The target is a MarR family winged helix-turn-helix transcriptional regulator from Brevibacillus choshinensis, or possibly one domain of it: MPSRKEILASLLNEMRRLSTATVLMHQSIADHLGLNSTDHKCLDFILNREPMTAGQLSELTNLTTGAVTGVIDRLERAGYVQRVTDPKDRRRIYIQPIHEKAYADIEPLFRPISDATIQMCSRYSEQELMTIVDFAARAVDLSEAETARIRSEGKKN

The starting design is a 92-residue minibinder: MFLFELPVKASEVKEYLKELKKEGFKVKFKSKRDFRKGKVKVYKVDDIILVIVEPYNKPDRAKLFLFDDEDGNNDEKRKKIYKVIFRILKKR

The predicted pose of the binder on its target:
Amino acid sequence: MPSRKEILASLLNEMRRLSTATVLMHQSIADHLGLNSTDHKCLDFILNREPMTAGQLSELTNLTTGAVTGVIDRLERAGYVQRVTDPKDRRRIYIQPIHEKAYADIEPLFRPISDATIQMCSRYSEQELMTIVDFAARAVDLSEAETARIRSEGKKN
Amino acid sequence: MFLFELPVKASEVKEYLKELKKEGFKVKFKSKRDFRKGKVKVYKVDDIILVIVEPYNKPDRAKLFLFDDEDGNNDEKRKKIYKVIFRILKKR
Repeated sequence: MPSRKEILASLLNEMRRLSTATVLMHQSIADHLGLNSTDHKCLDFILNREPMTAGQLSELTNLTTGAVTGVIDRLERAGYVQRVTDPKDRRRIYIQPIHEKAYADIEPLFRPISDATIQMCSRYSEQELMTIVDFAARAVDLSEAETARIRSEGKKN
Repeated sequence: MFLFELPVKASEVKEYLKELKKEGFKVKFKSKRDFRKGKVKVYKVDDIILVIVEPYNKPDRAKLFLFDDEDGNNDEKRKKIYKVIFRILKKR
């Protein structure tokens, strides 16, 4: 029977291995789409939020406005986004996603891992799955809280 | 990370369901359950399961997912459902 410390060590080790594997998987997806990591990260923000300006994207990503402009140019050339003028302020340009292109290119890349994850979970009871859901939610909370703490310490410089 | 998801507003879900019915889909409410971070609502749209995850503190940041209910080729039904959703998202 493994001790509690041995179990926790194994858990932390597997969490680290999962983190590395997920990063590499997302890098492979970006490569498949012909996007670098920065472009893919920015596209993810644009797809999952309300339309935004280049300045708002710069703030969200912590990239310079020049870097963001380059990202937007590449995403637009690839067909994933388009620039649209604000009808109430013609100096203001919003970055709009092209959802149909994103669905056509991205959804098929995630469907196999989504299906495989569901199949893998058939080995667990409903109670075990509820525990796993609870653990994942708490781990996200911990990571987000630590990220915020680290960023606030950096601003005291 | 493992799932294609769409950002939706909880307030718009009724419109999605209404438009799906207009397109000829049979839409049935199946369940609602609370989880630590929010509630999960499940609908059946023909042979497709439509899931809405609504955070308690930010219902404007809900997520929509689709899963096949049964084995089979549901690619065309899934595509039609997404087309309806994209049409509403474009109105923003």

The site is mostly helical. On the target, it includes a hydrophobic patch at M25 and I113, a stretch from H99 to E107, an edge from L47 to E50, and a surface from M130 to D141. All structures and effects described here are computed, and none is measured. Each step mutates the running best binder, initially the starting design.

In step 1, F4->W/P7->G/K79->D leaves predicted binding about level. The larger ring of loop residue W4 adds contact with target L47 and A102, and D79 in helix 2 hydrogen-bonds to target Y103. G7, however, only grazes target L47 and N48, against which the proline packed. Gains and losses may cancel, and the starting design stays.

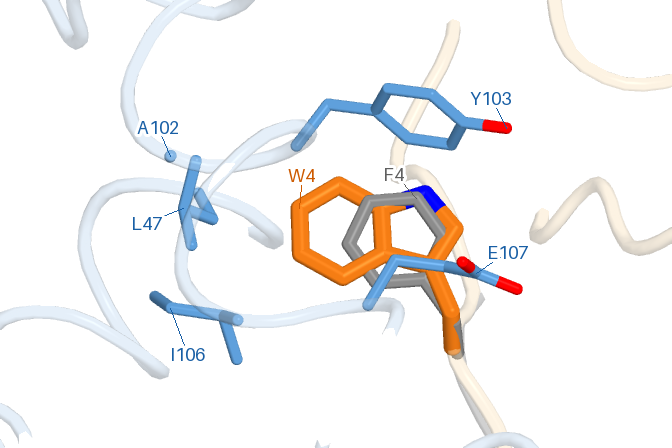
F4->W beside target L47, A102, Y103, I106 and E107, with the old side chain gray, the new one orange and the target blue. Only one of the repeated predictions is pictured each time, with dashes for its possible hydrogen bonds; only those that persist from model to model count as bonds in the text.

The K9->H/F35->Y/Y82->F variant of step 2 is predicted to bind less strongly. In strand 1, H9 loses the lysine's salt bridge to target E50. In strand 2, Y35 gives up the packing on target M130 and V133, perhaps because a hydroxyl suits this nonpolar surface poorly. F82 still meets target Y103.

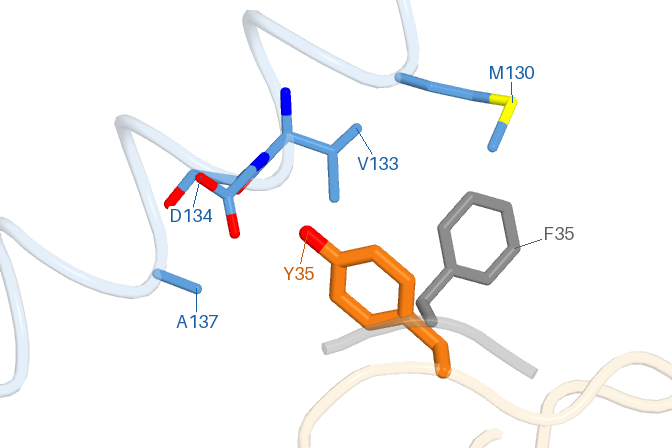
F35->Y with target M130, V133, D134 and A137.

In step 3, F4->Q/F35->H/F86->Q is expected to weaken the complex greatly. No reliable binding arrangement emerges, so the new contacts cannot be read. Polar side chains replace phenylalanines that packed on target Y103 or M130, which suggests that the interface depends on nonpolar burial.

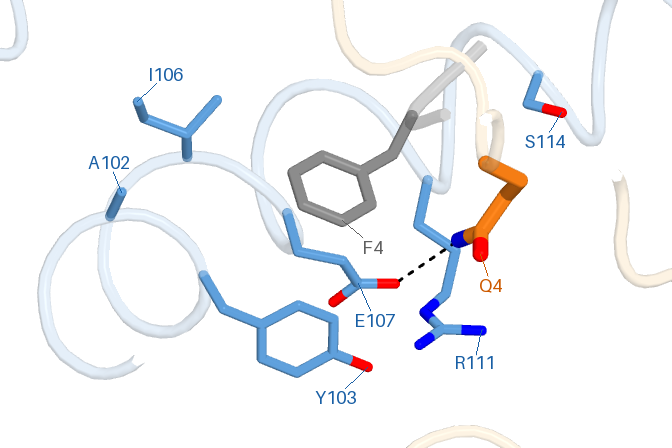
F4->Q with target Y103, I106 and E107.

Given R61->E/D75->L/F86->V, the step 4 variant is expected to fall far short of the running best. E61 removes a positive charge near target R49 but finds no stable partner, and L75 only brushes target Y103. In helix 2, F86 spanned target H99, E100 and Y103, whereas the smaller valine reaches only H99. Binder F2 also loses its backbone hydrogen bond to target S114.

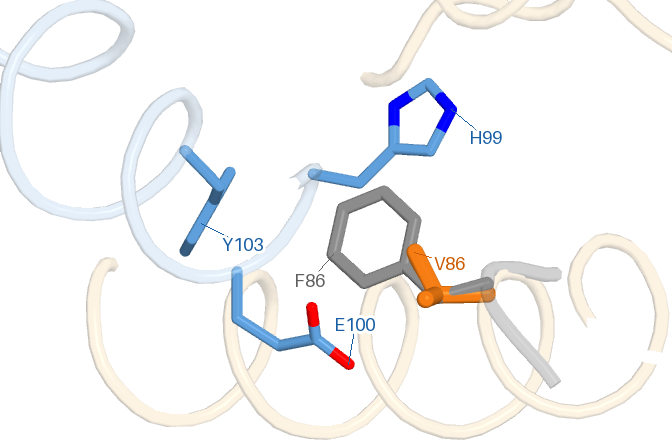
F86->V with target H99, E100 and Y103.

The R36->W/R61->A/R78->W variant of step 5 is predicted to bind worse. Each mutation removes an arginine lying near a target arginine, which should ease repulsion. Yet loop residue W36 trades a salt bridge with target D141 for packing on V133 and A137, possibly a poor exchange. W78 rests on target R111, and A61 makes no lasting contact.

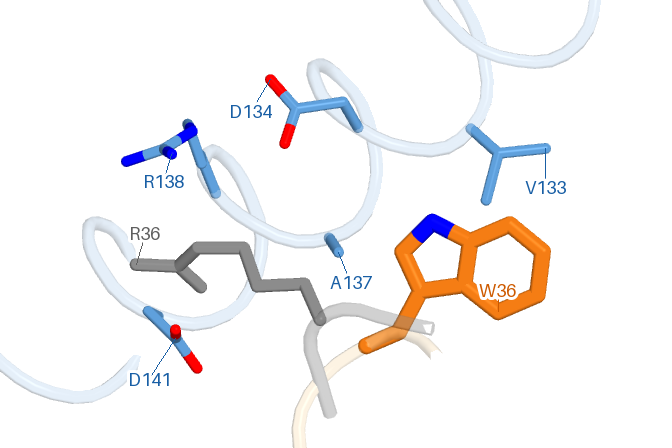
R36->W with target V133, A137, R138 and D141.

With E5->R/D75->R/F86->Y in step 6, predicted binding moves downward. R5 hydrogen-bonds to target N48, R75 pairs with target E107, and Y86 bonds to the backbone of target H99 but leaves Y103. Meanwhile, binder F4 loses target I106, F35 loses target M130, and F2 loses its backbone bond to target S114. The new polar links apparently do not compensate.

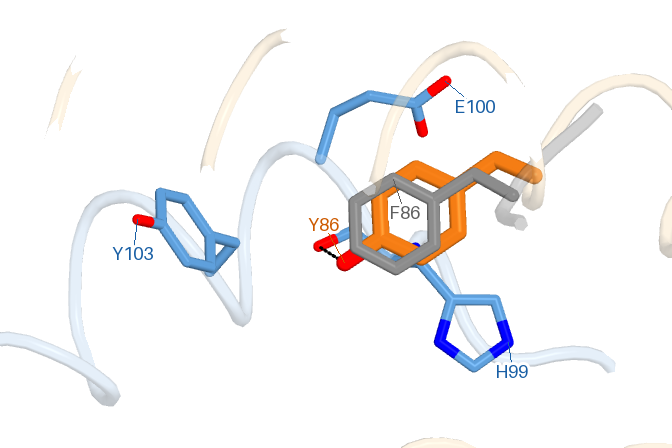
F86->Y with target H99, E100 and Y103.

In step 7, the F4->Y/K79->R/F86->M variant is predicted to bind less strongly. Y4 keeps the phenylalanine's partners and adds a hydrogen bond to the backbone of target Y103, while R79 and M86 retain the old packing. Binder R36 stops packing on target R138, but the contacts do little to explain the decline.

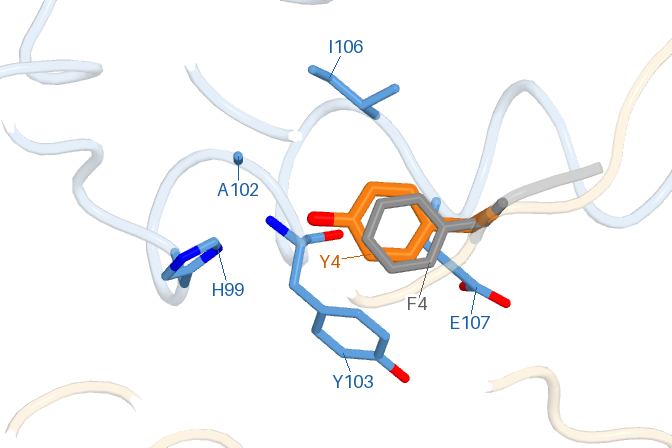
F4->Y with target A102, Y103, I106 and E107.

In step 8, F2->W/F86->N/K90->R is expected to weaken the complex. W2, in the N-terminal loop, extends from target M25 and I113 to L18 and T117, and R90 preserves the salt bridge to target E100. The short, polar N86 retains only target H99, a loss that could mask any benefit from the tryptophan.

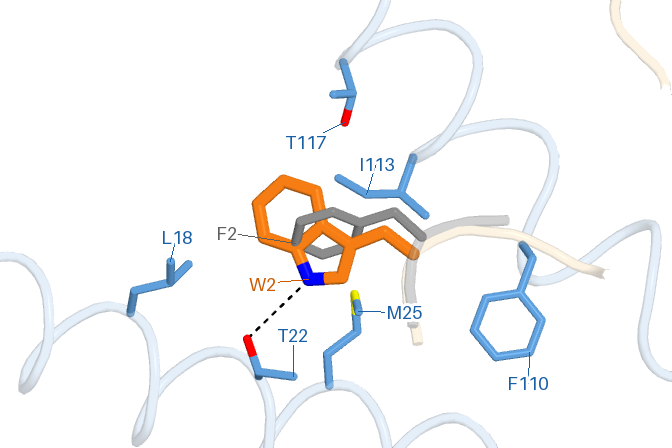
F2->W with target L18, M25, I113 and T117.

Given P7->N/R36->H/R78->W, the step 9 variant is expected to trail the running best. N7 hydrogen-bonds to target N48 but leaves L47, H36 exchanges target D141 for V133 and D134, and W78 has no steady partner. The binder shifts, pulling F2 off target I113 and S114, and F4 off target I106.

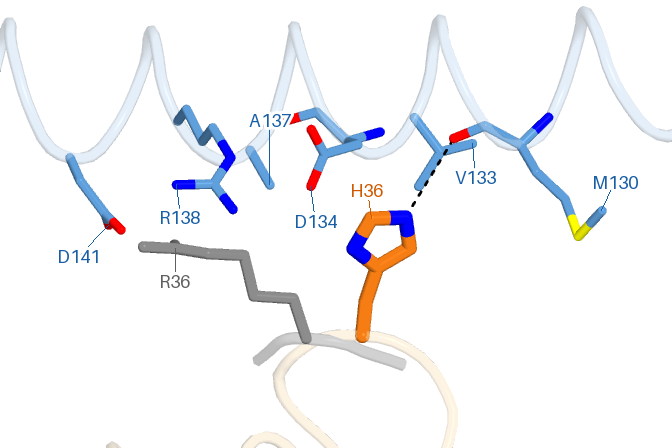
R36->H with target V133, D134 and D141.

The F4->W/K37->H/K58->M variant of step 10 is predicted to bind better. W4 keeps the packing on target Y103, I106 and E107. Loop residue H37 replaces the lysine's salt bridge to target D141 with a hydrogen bond and also packs on A137 and V140, so its ring seems to suit this mixed polar and nonpolar surface. M58 makes no stable contact. No mutation can be credited alone, and all three carry forward in the new running best.

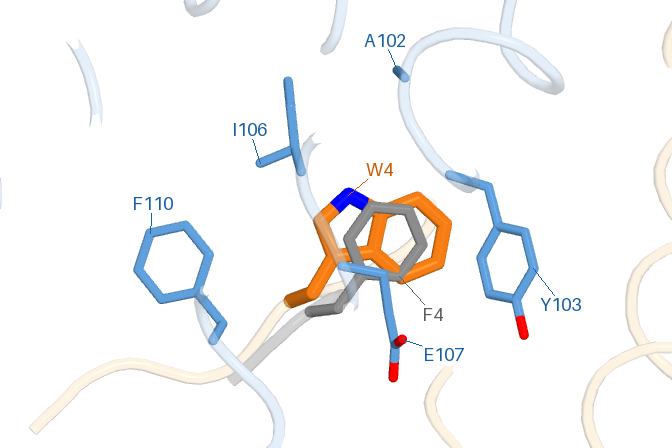
F4->W with target Y103, I106, E107 and F110.

With F35->Q/R78->Y/F86->Q in step 11, predicted binding drops sharply. None of the new side chains holds on to the target, where the old ones packed on V133, R111 and the H99 to Y103 stretch. The binder moves, and W4 loses target I106. As in step 3, polar residues seem unable to replace these phenylalanines.

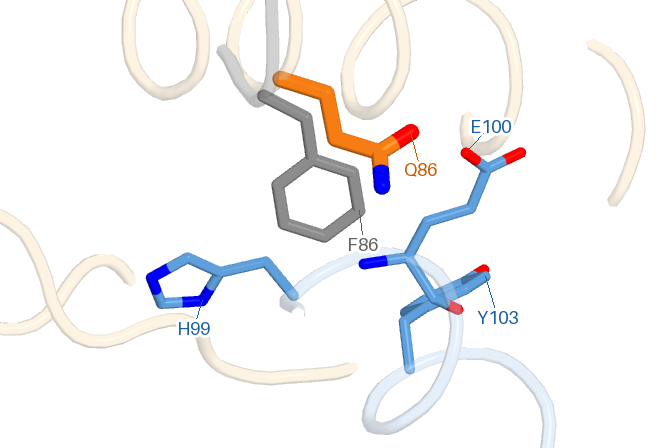
F86->Q with target H99, E100 and Y103.

The R36->Q/R78->Y/Y82->I variant of step 12 has weaker computed binding. Q36 avoids the like charge of target R138 but reduces the salt bridge with D141 to a neutral hydrogen bond. Y78 and I82 still pack on target R111 and Y103, respectively, so the lost charge pair or a poorer fit along helix 2 may be responsible.

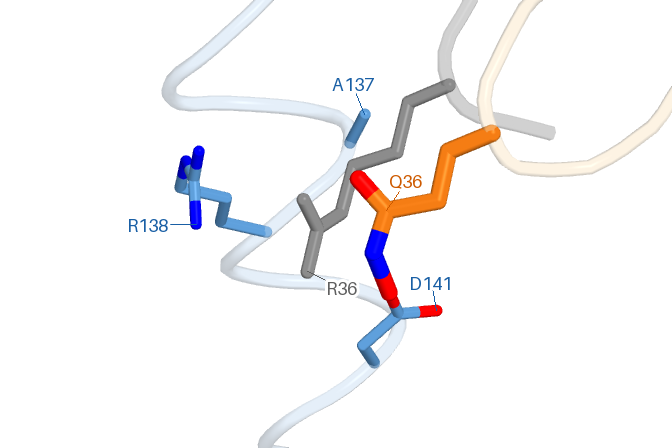
R36->Q with target A137, R138 and D141.

In step 13, R36->K/R78->T/Y82->L is expected to weaken the complex greatly. K36 stays near target R138 without reaching D141, keeping the repulsion and losing the attraction. The short T78 leaves target R111, although L82 still meets target Y103. The binder is displaced, and F2 loses target M25 and a hydrogen bond to S114.

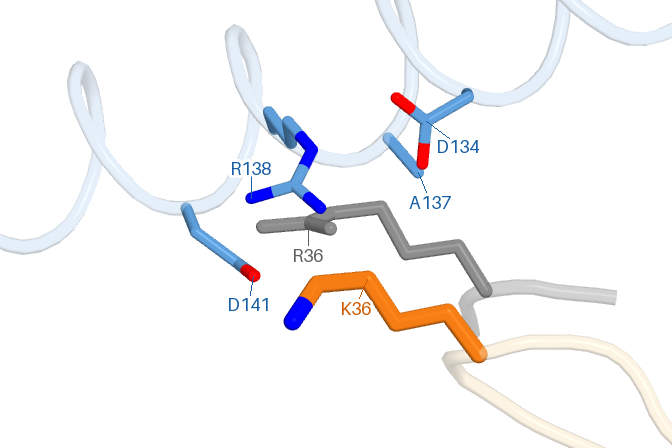
R36->K with target A137, R138 and D141.

Given E5->Q/P7->G/Y16->I, the step 14 variant is expected to surpass the running best. Loop residue Q5 hydrogen-bonds to target N48, where the glutamate had no steady partner. G7 gives up the proline's packing for a backbone hydrogen bond with target L47, plausibly because glycine has the amide hydrogen that proline lacks. The same mutation made no such bond in step 1, so context appears to matter. I16, in helix 1, has no stable target contact, while binder M58 and R61 now pack on target R49. All three mutations are kept.

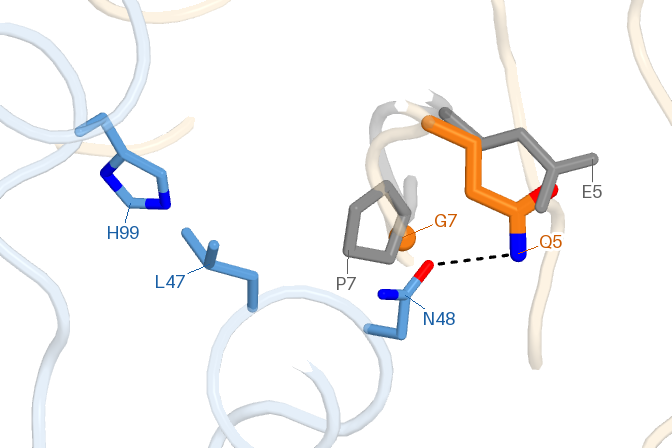
P7->G and E5->Q with target L47, N48 and H99.

The Q5->E/R61->S/Y82->R variant of step 15 is predicted to bind far worse. E5 loses the hydrogen bond to target N48, and binder G7 loses its bond to target L47. In strand 5, S61 appears too short to replace the arginine against target R49 and the E50 backbone. R82 gains a hydrogen bond to target Y103, seemingly too little to offset this.

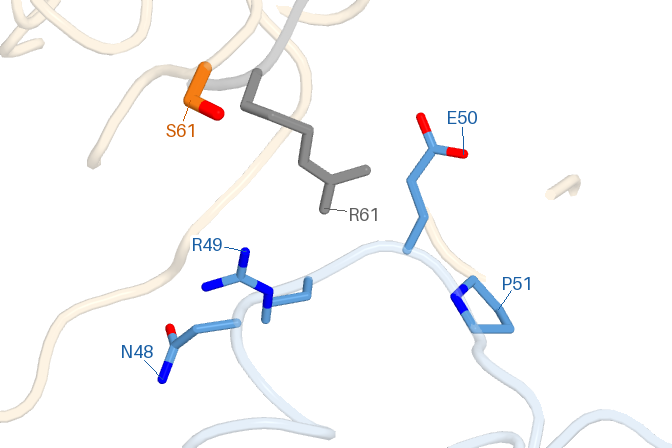
R61->S with target N48, R49, E50 and P51.

With L3->F/R36->K/H37->L in step 16, predicted binding declines. F3 adds packing on target S114 and I118, and K36 this time keeps the salt bridge to target D141. L37, however, cannot hydrogen-bond to D141 through its side chain and also loses target A137 and V140. Hydrogen bonds from the binder backbone to target S114 and L47 disappear as well.

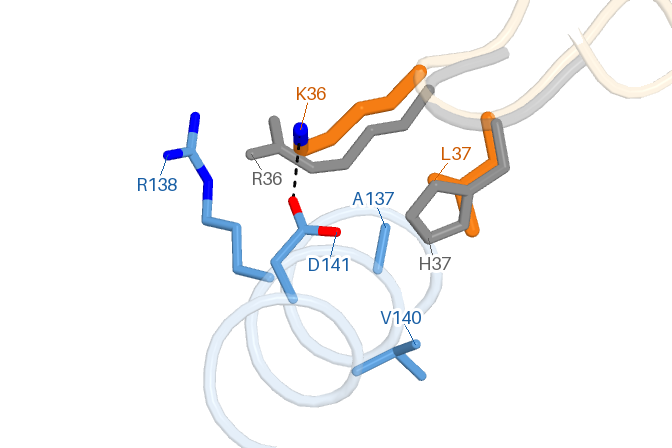
R36->K and H37->L with target A137, R138, V140 and D141.

In step 17, the Y82->L/F86->Q/K90->H variant is predicted to bind much less strongly. L82 stays on target Y103, but Q86 keeps only target H99, and H90 abandons the salt bridge with target E100 for contacts with E50 and Q96. Helix 2 thus appears to lose much of its hold.

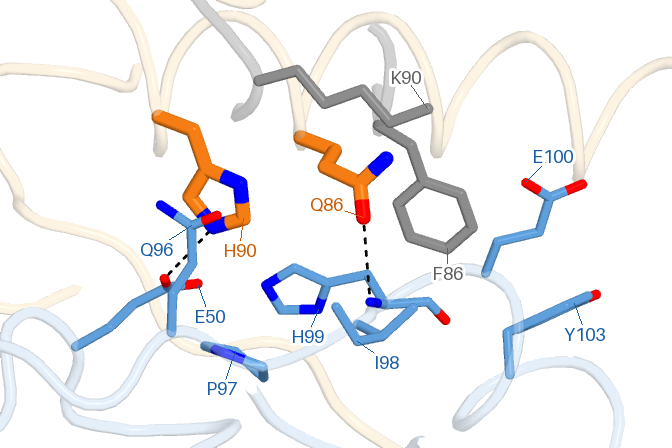
F86->Q and K90->H with target E50, Q96, H99, E100 and Y103.

The overall best is the step 14 design, which carries F4->W/E5->Q/P7->G/Y16->I/K37->H/K58->M, has a confidently modelled interface and is predicted to bind better than the start: MFLWQLGVKASEVKEILKELKKEGFKVKFKSKRDFRHGKVKVYKVDDIILVIVEPYNMPDRAKLFLFDDEDGNNDEKRKKIYKVIFRILKKR

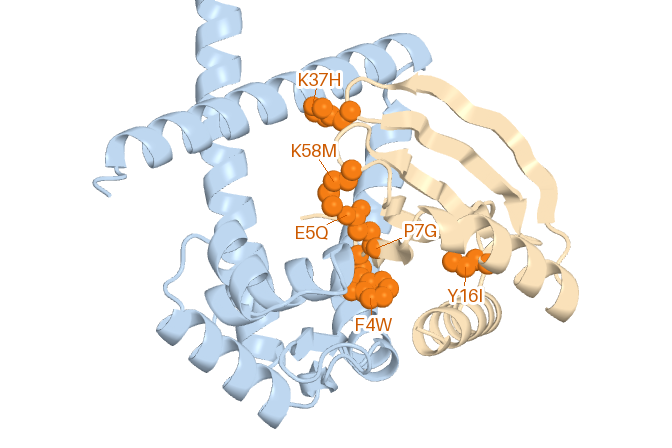
The whole final complex, with the target pale blue, the binder pale orange and the side chains that differ from the start as orange spheres.

For this target, the predictions favor aromatic anchors at several binder positions: F2 on target M25 and I113, tryptophan or phenylalanine at 4 on target Y103 and I106, F35 on target M130 and V133, and Y82 and F86 along target H99 to Y103. Around these, they favor specific polar pairings: R36 and H37 with target D141, K90 with target E100, Q5 with target N48, and the backbones of F2 and G7 with target S114 and L47.

The predictions argue against small or polar replacements for the anchors, and even conservative changes at 35, 82 and 86 occur only in poorer variants. The same holds for every replacement of binder R36, R61 and R78, so a nearby like charge is not reason enough to remove an arginine. Because mutations always come in groups, these preferences are inferences, but added contacts repeatedly fail to improve predicted binding when established packing and backbone bonds are lost.